Editing an antibody Fv against a TonB-dependent receptor

A histidine on a beta strand sits at the centre of this site, where both variable domains of the antibody meet it. The target is a TonB-dependent receptor from Rhodanobacteraceae, or possibly one domain of it.

Target sequence: MSNVSGKTSNGFTYEADYQPASAGRINWTATFRHKGDYAGMRHGCVHGMLGIPAEAVDEAVKVDIESTWTDAA

Starting Fv: VH: EVQLLESGGGLVQPGGSLRLSCAASGISSISSYYMYWVRQAPGKGLEWIGSIDNSRRGNTYYADSAKGRFTISRDNSKNTLYLQMNSLRAEDTAVYYCARSRIYDSTSFALWGQGTLVTVSS VL: DIQMTQSPSSLSASVGDRVTITCQASESISRSHLAWYQQKPGKAPKLLIYRTSSLESGVPSRFSGSGSGTDFTLTISSLQPEDFATYYCQQFSISYDVLYTFGGGTKVEIK

A model of the two together, with the target as the first chain:
Amino acid sequence: MSNVSGKTSNGFTYEADYQPASAGRINWTATFRHKGDYAGMRHGCVHGMLGIPAEAVDEAVKVDIESTWTDAA
Amino acid sequence: EVQLLESGGGLVQPGGSLRLSCAASGISSISSYYMYWVRQAPGKGLEWIGSIDNSRRGNTYYADSAKGRFTISRDNSKNTLYLQMNSLRAEDTAVYYCARSRIYDSTSFALWGQGTLVTVSS
Amino acid sequence: DIQMTQSPSSLSASVGDRVTITCQASESISRSHLAWYQQKPGKAPKLLIYRTSSLESGVPSRFSGSGSGTDFTLTISSLQPEDFATYYCQQFSISYDVLYTFGGGTKVEIK
């Protein structure tokens, strides 16, 4: 289980876990907060992850997470 | 008030196919929600069958009992969730519920339909 | 796969009793991933509690949830006539693959 964190463009913070790729897919789960208060949680998956360097996986997962939350508020 | 209504249940022979629909009514759209299918065999407990997220890709997730036989889809323009069931078996006999998440929480089943009965019997 | 073992499978209680129902996961789960449902005969389940202890809107305050790790509890502080039902816990996880699992249910009957 790997961990990432970040901020969305609309002002939420998130903490997320993701699994190693399986058949080119990575499942993730994320908890979102606004100014420290719980706002929600999501899960999803990233596709096409065969042969991706380890240092690029974190960024791919973060991009996917943030895209699910950009319409919040 | 938002309501979910399942339809398409009925009697089907083993090996057959059936397509269930779940129509959302009221003001809200299903496009912002995770949607789910959960079943309950007569006299038994609840079993999650699968889900579809609200991403543009529409990722689907299935219980082992459904993988390879069931397909979940949605049509946001019709505010409707679907379950295509193929290669049906007697153990698929159950009431099938559709469910919807909370808008920002995808780990629990906040709104449920009334259910539709599927009976698989020769 | 994560299994949820719920106990007891049934119980008899009187109006006013304190009722405790437990759910045990086969491995540790996040408190954010545990929910409780009430189901009456012939009806769909109703969400009571999400994230272990958060009360769903419209659910009476006599219902409460607690727990962490593998052990989770639903408590009804003073049982009312409308609380006779079957109760289910449910987990979400991605430890192996995306999975939602329910406990086997606890039927609460009038004594």

All structures and binding outcomes here are computational estimates, and none has been measured. Numbering is sequential along each chain. Binder residues carry VH or VL, and unprefixed residues belong to the target.

In the starting model, VH Tyr34, VH Tyr61, VL Phe92 and VL Tyr100 surround that histidine, His43. CDR-H3 hydrogen-bonds to the backbone of Met41, CDR-H2 reaches Cys45 and His47, and CDR-L3 covers Gln19 and Asn27 through Thr29.

Trial 1. VH Ser32→Arg with VH Ala110→Gly gives a better predicted binder. Neither position, in CDR-H1 and CDR-H3 respectively, starts with a steady target contact. The arginine only grazes Asp71 and the glycine still makes none, while VL Arg51 gains packing against Met41. These contacts do not reveal which edit helps. Both are carried forward as the current lead.

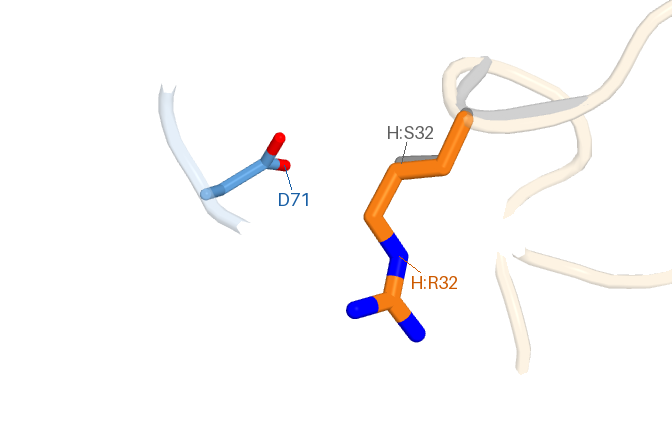
VH Ser32→Arg beside Asp71, with the old side chain gray, the new one orange and the target blue. These views use one predicted model apiece and draw its polar contacts as dashes; the description keeps to bonds found in a majority of the models.

Trial 2. VH Tyr34→Leu is predicted to diminish binding sharply. The CDR-H1 tyrosine rests against Arg42 and His43 and hydrogen-bonds to the His43 backbone. The variant cannot be placed reliably, but leucine has neither ring nor hydroxyl, which probably accounts for the loss.

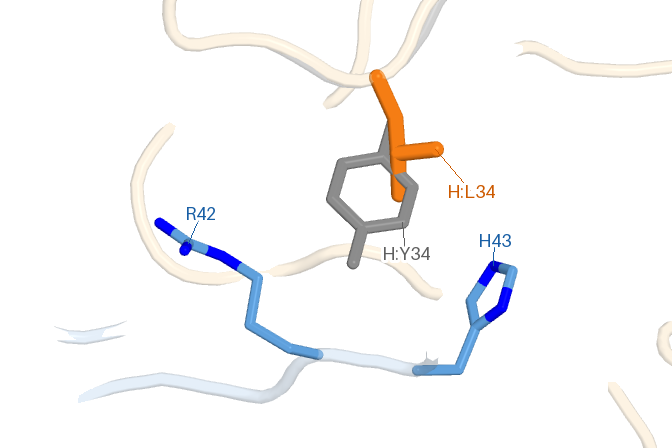
VH Tyr34→Leu, overlaid on the earlier pose, with Arg42 and His43.

Trial 3. VL Phe92→Met makes a poorer predicted binder. Either side chain reaches His43 from CDR-L3, and VL His33 gains contact with Thr29. However, Met41 loses packing from VH Asp105 and VL Arg51, and a hydrogen bond between its backbone and VH Ser106. The rigid ring may support neighbouring loops better than flexible methionine.

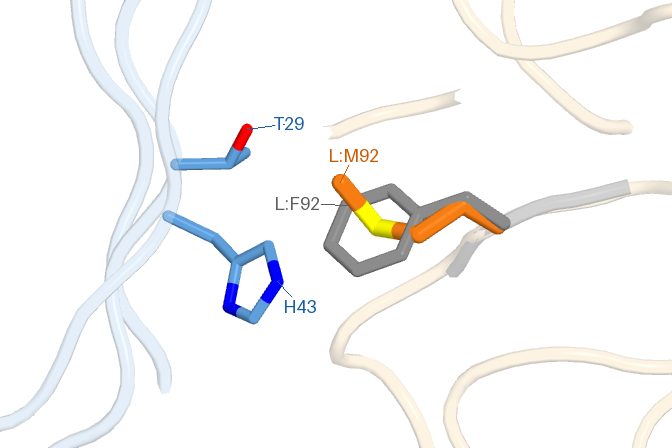
VL Phe92→Met with Thr29 and His43.

Trial 4. With VH Asp105→Glu and VL Ile94→Asn, the Fv is a far poorer predicted binder. In the current lead, the CDR-H3 aspartate lies against Met41, while the CDR-L3 isoleucine spans Met1, Gln19, Trp28 and Thr29. No dependable pose emerges. Either the longer acid or a polar amide on that broad patch could be responsible.

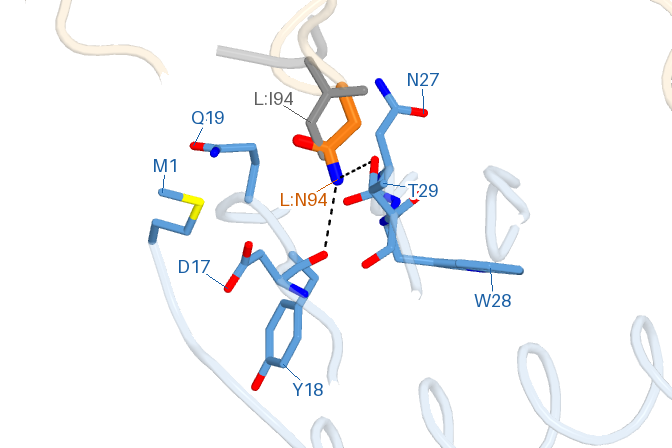
VL Ile94→Asn among Met1, Gln19, Trp28 and Thr29.

Trial 5. VH Asp105→Trp greatly diminishes predicted binding. Tryptophan extends the packing from Met41 to Gly40, Arg42 and Trp69 and forms its own backbone hydrogen bond with Met41. Meanwhile, VH Tyr104 and VH Ser106 lose their backbone pairing with Met41, and VH Tyr104 leaves Trp69. The added surface apparently cannot repay the disturbance to CDR-H3.

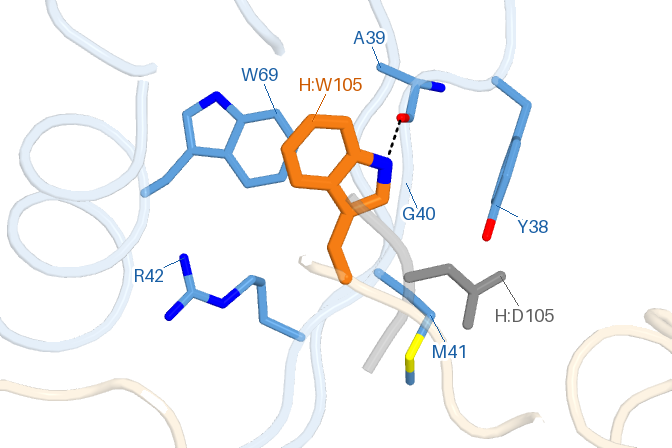
VH Asp105→Trp with Gly40, Met41, Arg42 and Trp69.

Trial 6. Pairing VH Tyr34→Phe with VL Ser32→Tyr yields a much poorer predicted binder. Phenylalanine keeps the packing on Arg42 and His43 but lacks the hydroxyl for the bond to the His43 backbone. In CDR-L1, where serine only brushes Met41, tyrosine lies against Tyr38 and Met41 and hydrogen-bonds to Arg33. VH Ser106 loses a bond to the Met41 backbone. The lost bonds may outweigh the gains, though neither edit is isolated.

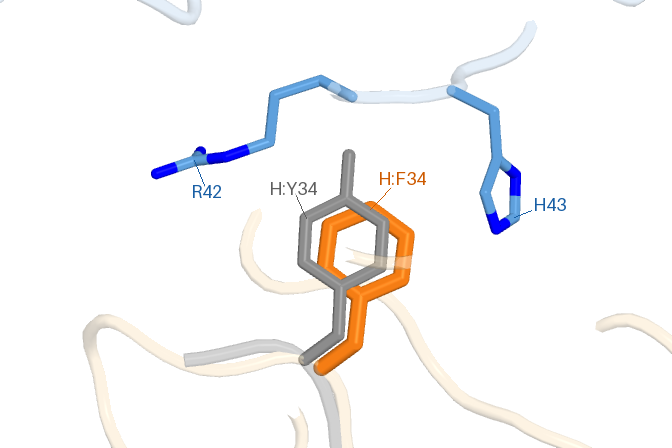
VH Tyr34→Phe beside Arg42 and His43.

Trial 7. VH Tyr34→Leu plus VL Ser95→Arg is predicted to diminish binding severely. The CDR-L3 serine bonds to Gln19 through its backbone, and the variant's pose is too uncertain to show what arginine does. The leucine alone causes a large loss in trial 2, so little can be inferred about the arginine.

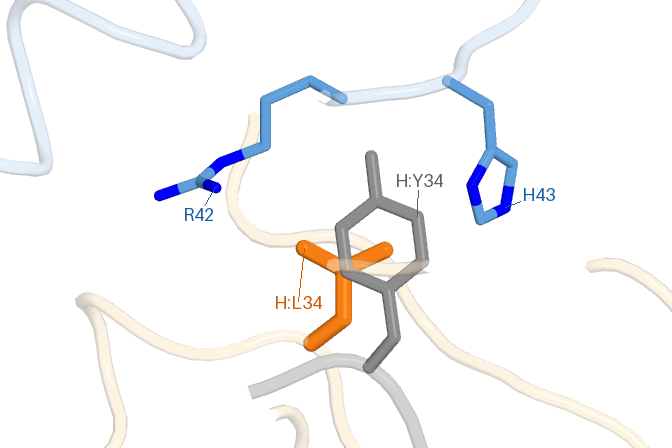
VH Tyr34→Leu with Arg42 and His43.

Trial 8. VH Asn54→Asp and VH Asp105→Ser together make a far poorer predicted binder. The CDR-H2 position skims Arg42 before and after, while serine retains only a faint touch on Met41. The pose shifts, costing VL Arg51 its packing on Met41, VH Ser106 a bond to the Met41 backbone, and VL Ser95 its bond to Gln19. Either edit could drive the movement.

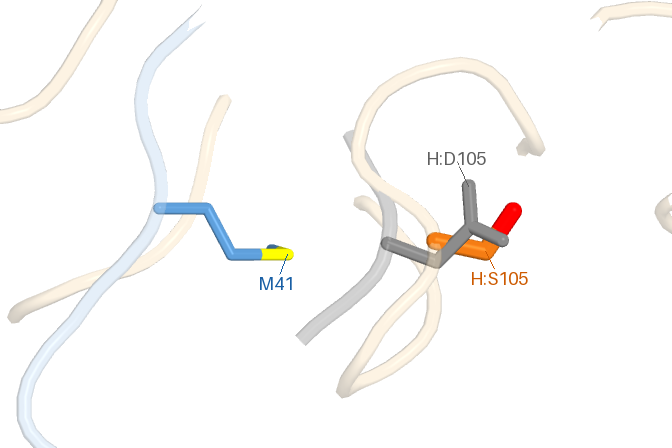
VH Asp105→Ser at Met41, with the old binder overlaid on the new pose.

Trial 9. Combining VH Arg57→Thr with VL Ile94→Val strongly diminishes predicted binding. The CDR-H2 arginine both hydrogen-bonds to His47 and leans against it, and the isoleucine covers the patch around Trp28. The variant has no reliable placement. Both replacements are smaller, so lost reach at either spot is a plausible cause.

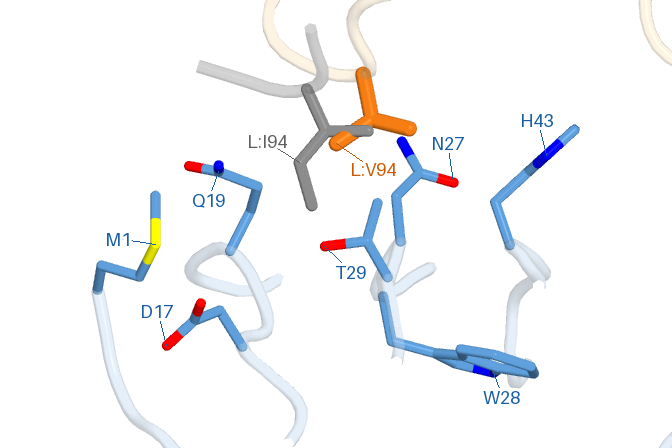
VL Ile94→Val among Met1, Gln19, Asn27, Trp28 and Thr29.

Trial 10. VH Arg32→His produces a poorer predicted binder. A glancing contact with Asp71 gives way to one with Ala72. Arginine may offer a loose attraction to the acid that mostly neutral histidine lacks, although such faint contacts explain little.

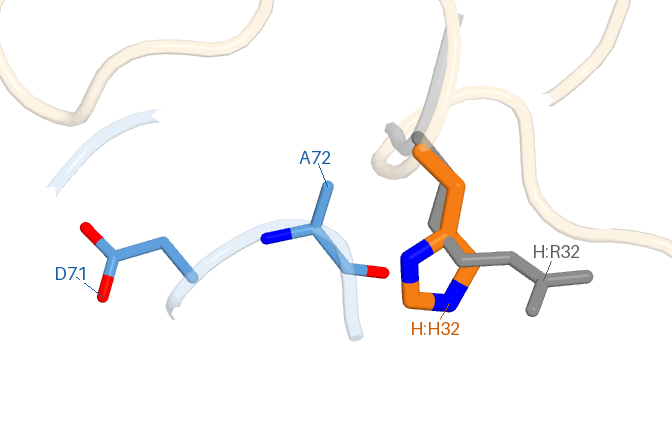
VH Arg32→His near Asp71 and Ala72.

Trial 11. VH Ile103→Val with VL Phe92→Pro is predicted to diminish binding greatly. The CDR-H3 isoleucine's backbone bond to Arg42 and the ring's packing on His43 both disappear, and neither replacement holds a target contact. VL Arg31 gains a salt bridge with Asp17, but Met41 loses packing and VH Ser106 loses its bond to the His43 backbone. Gains at the edge seem unable to replace the centre.

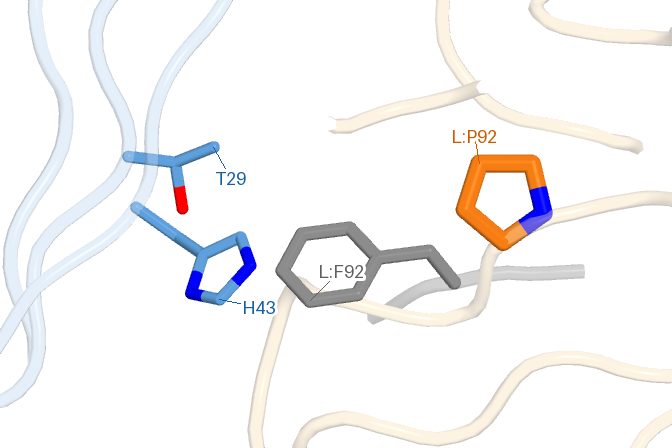
VL Phe92→Pro with Thr29 and His43.

Trial 12. The Fv carrying VH Asp53→Arg and VL Phe92→Arg is a much poorer predicted binder. In the current lead, the CDR-H2 aspartate just reaches His43 and Gly44, and the phenylalanine rests on His43. No trustworthy pose results. Long, positively charged side chains may crowd this region, but their separate effects are unknown.

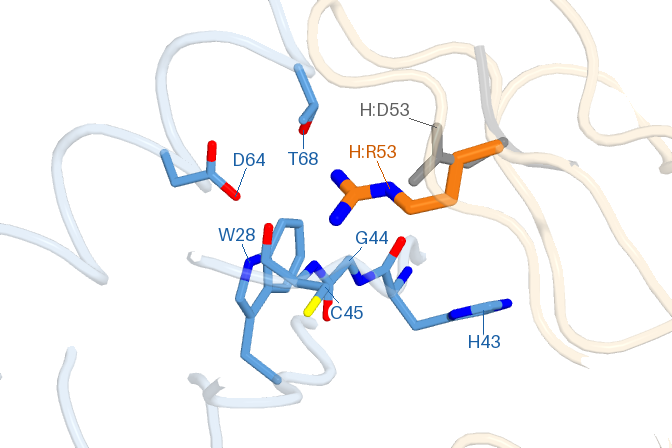
VH Asp53→Arg, overlaid on the earlier pose, near His43, Gly44 and Cys45.

Trial 13. VH Asp105→Leu diminishes predicted binding by a wide margin. Aspartate sits against Met41, whereas the leucine variant cannot be placed with confidence. Leucine might seem a natural partner for methionine, but the results with glutamate, tryptophan and serine are also consistent with a need for aspartate's particular size and polarity.

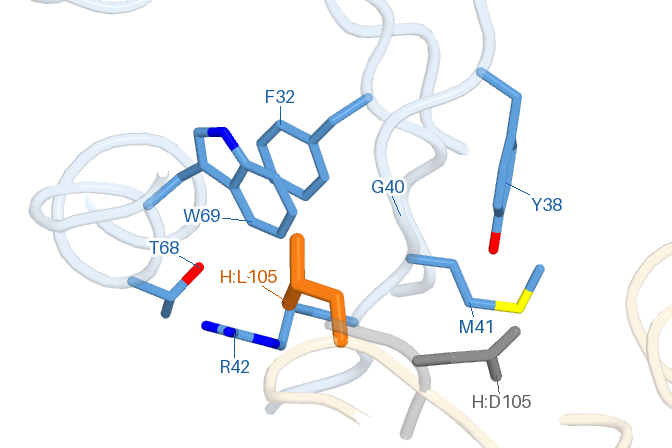
VH Asp105→Leu, overlaid on the earlier pose, near Tyr38, Met41 and Trp69.

Trial 14. VL Tyr100→Phe is predicted to boost binding. This CDR-L3 residue trades a hydrogen bond to His43 for packing against it, and VH Ser106 gains a bond to the histidine side chain. VH Thr60 and VH Tyr61 now reach Arg25, while CDR-L3 loses contacts with Gln19 and Asn27. Removing the hydroxyl may free His43 for a better-placed partner. The edit joins the current lead.

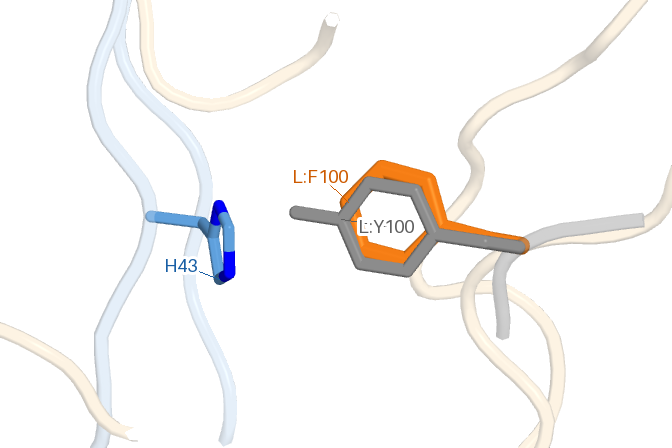
VL Tyr100→Phe beside His43.

Trial 15. Adding VL Ser32→Asp and VL Leu99→Ser gives a better predicted binder. Aspartate lies against Met41 as serine does in the current lead, and the leucine's slight touch on His43 vanishes. VL Ser95 regains its bond to Gln19, and VL Asp97 and VL Val98 return to Asn27, although VL Ile94 leaves Tyr18. CDR-L3 may settle more favorably, but neither edit can be credited alone. Both enter the current lead.

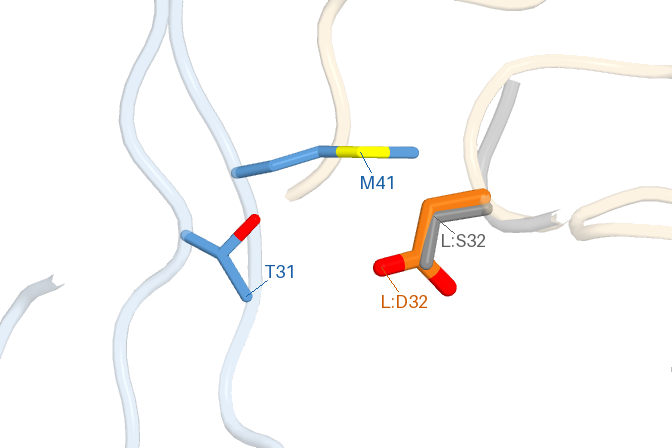
VL Ser32→Asp with Thr31 and Met41.

Trial 16. VH Tyr104→Phe leaves predicted binding essentially unchanged. Both CDR-H3 residues pair with the Met41 backbone and rest against Trp69, so the hydroxyl appears dispensable. The current lead keeps its tyrosine.

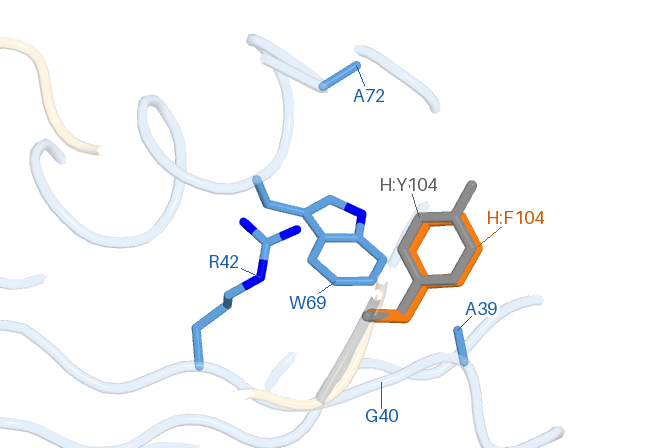
VH Tyr104→Phe near Gly40, Arg42 and Trp69.

The best design overall comes from trial 15 and is a far better predicted binder than the start, with a confidently modelled interface. It carries VH Ser32→Arg, VH Ala110→Gly, VL Ser32→Asp, VL Leu99→Ser and VL Tyr100→Phe.

Final Fv: VH: EVQLLESGGGLVQPGGSLRLSCAASGISSISRYYMYWVRQAPGKGLEWIGSIDNSRRGNTYYADSAKGRFTISRDNSKNTLYLQMNSLRAEDTAVYYCARSRIYDSTSFGLWGQGTLVTVSS VL: DIQMTQSPSSLSASVGDRVTITCQASESISRDHLAWYQQKPGKAPKLLIYRTSSLESGVPSRFSGSGSGTDFTLTISSLQPEDFATYYCQQFSISYDVSFTFGGGTKVEIK

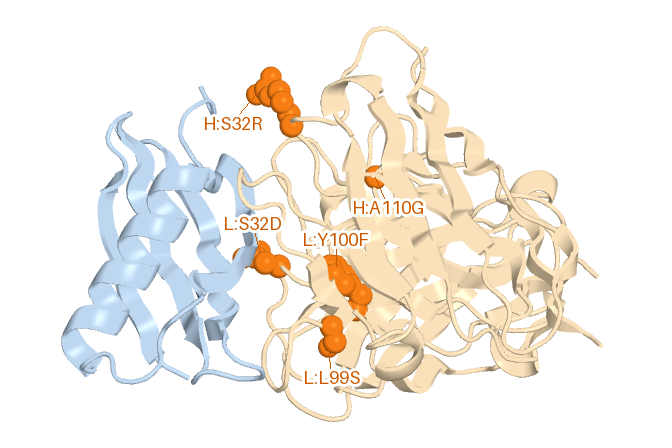
The whole final complex, with the target pale blue, the binder pale orange and side chains that differ from the start as orange spheres.

For this target, the predictions favor a binder that hydrogen-bonds to the exposed backbone from Met41 to His43 and surrounds His43 with aromatic rings. That means tyrosine at VH 34, whose hydroxyl reaches the backbone, and phenylalanine at VL 92 and VL 100. Along CDR-H3, they favor tyrosine or phenylalanine at VH 104 and aspartate at VH 105, which in the final model also bonds to Tyr38, with VH Ser106 held against the strand.

Further out, arginine is preferred to histidine at VH 32. VH Arg57 on His47 and hydrophobic VL Ile94 near Trp28 look worth keeping, as do VH Gly110, VL Asp32 and VL Ser99, though the evidence for each comes only from paired edits. The predictions disfavor non-aromatic replacements at VH 34 or VL 92, hydrophobic bulk at VH 105, and new contacts that come at the expense of the hydrogen bonds to the target's backbone.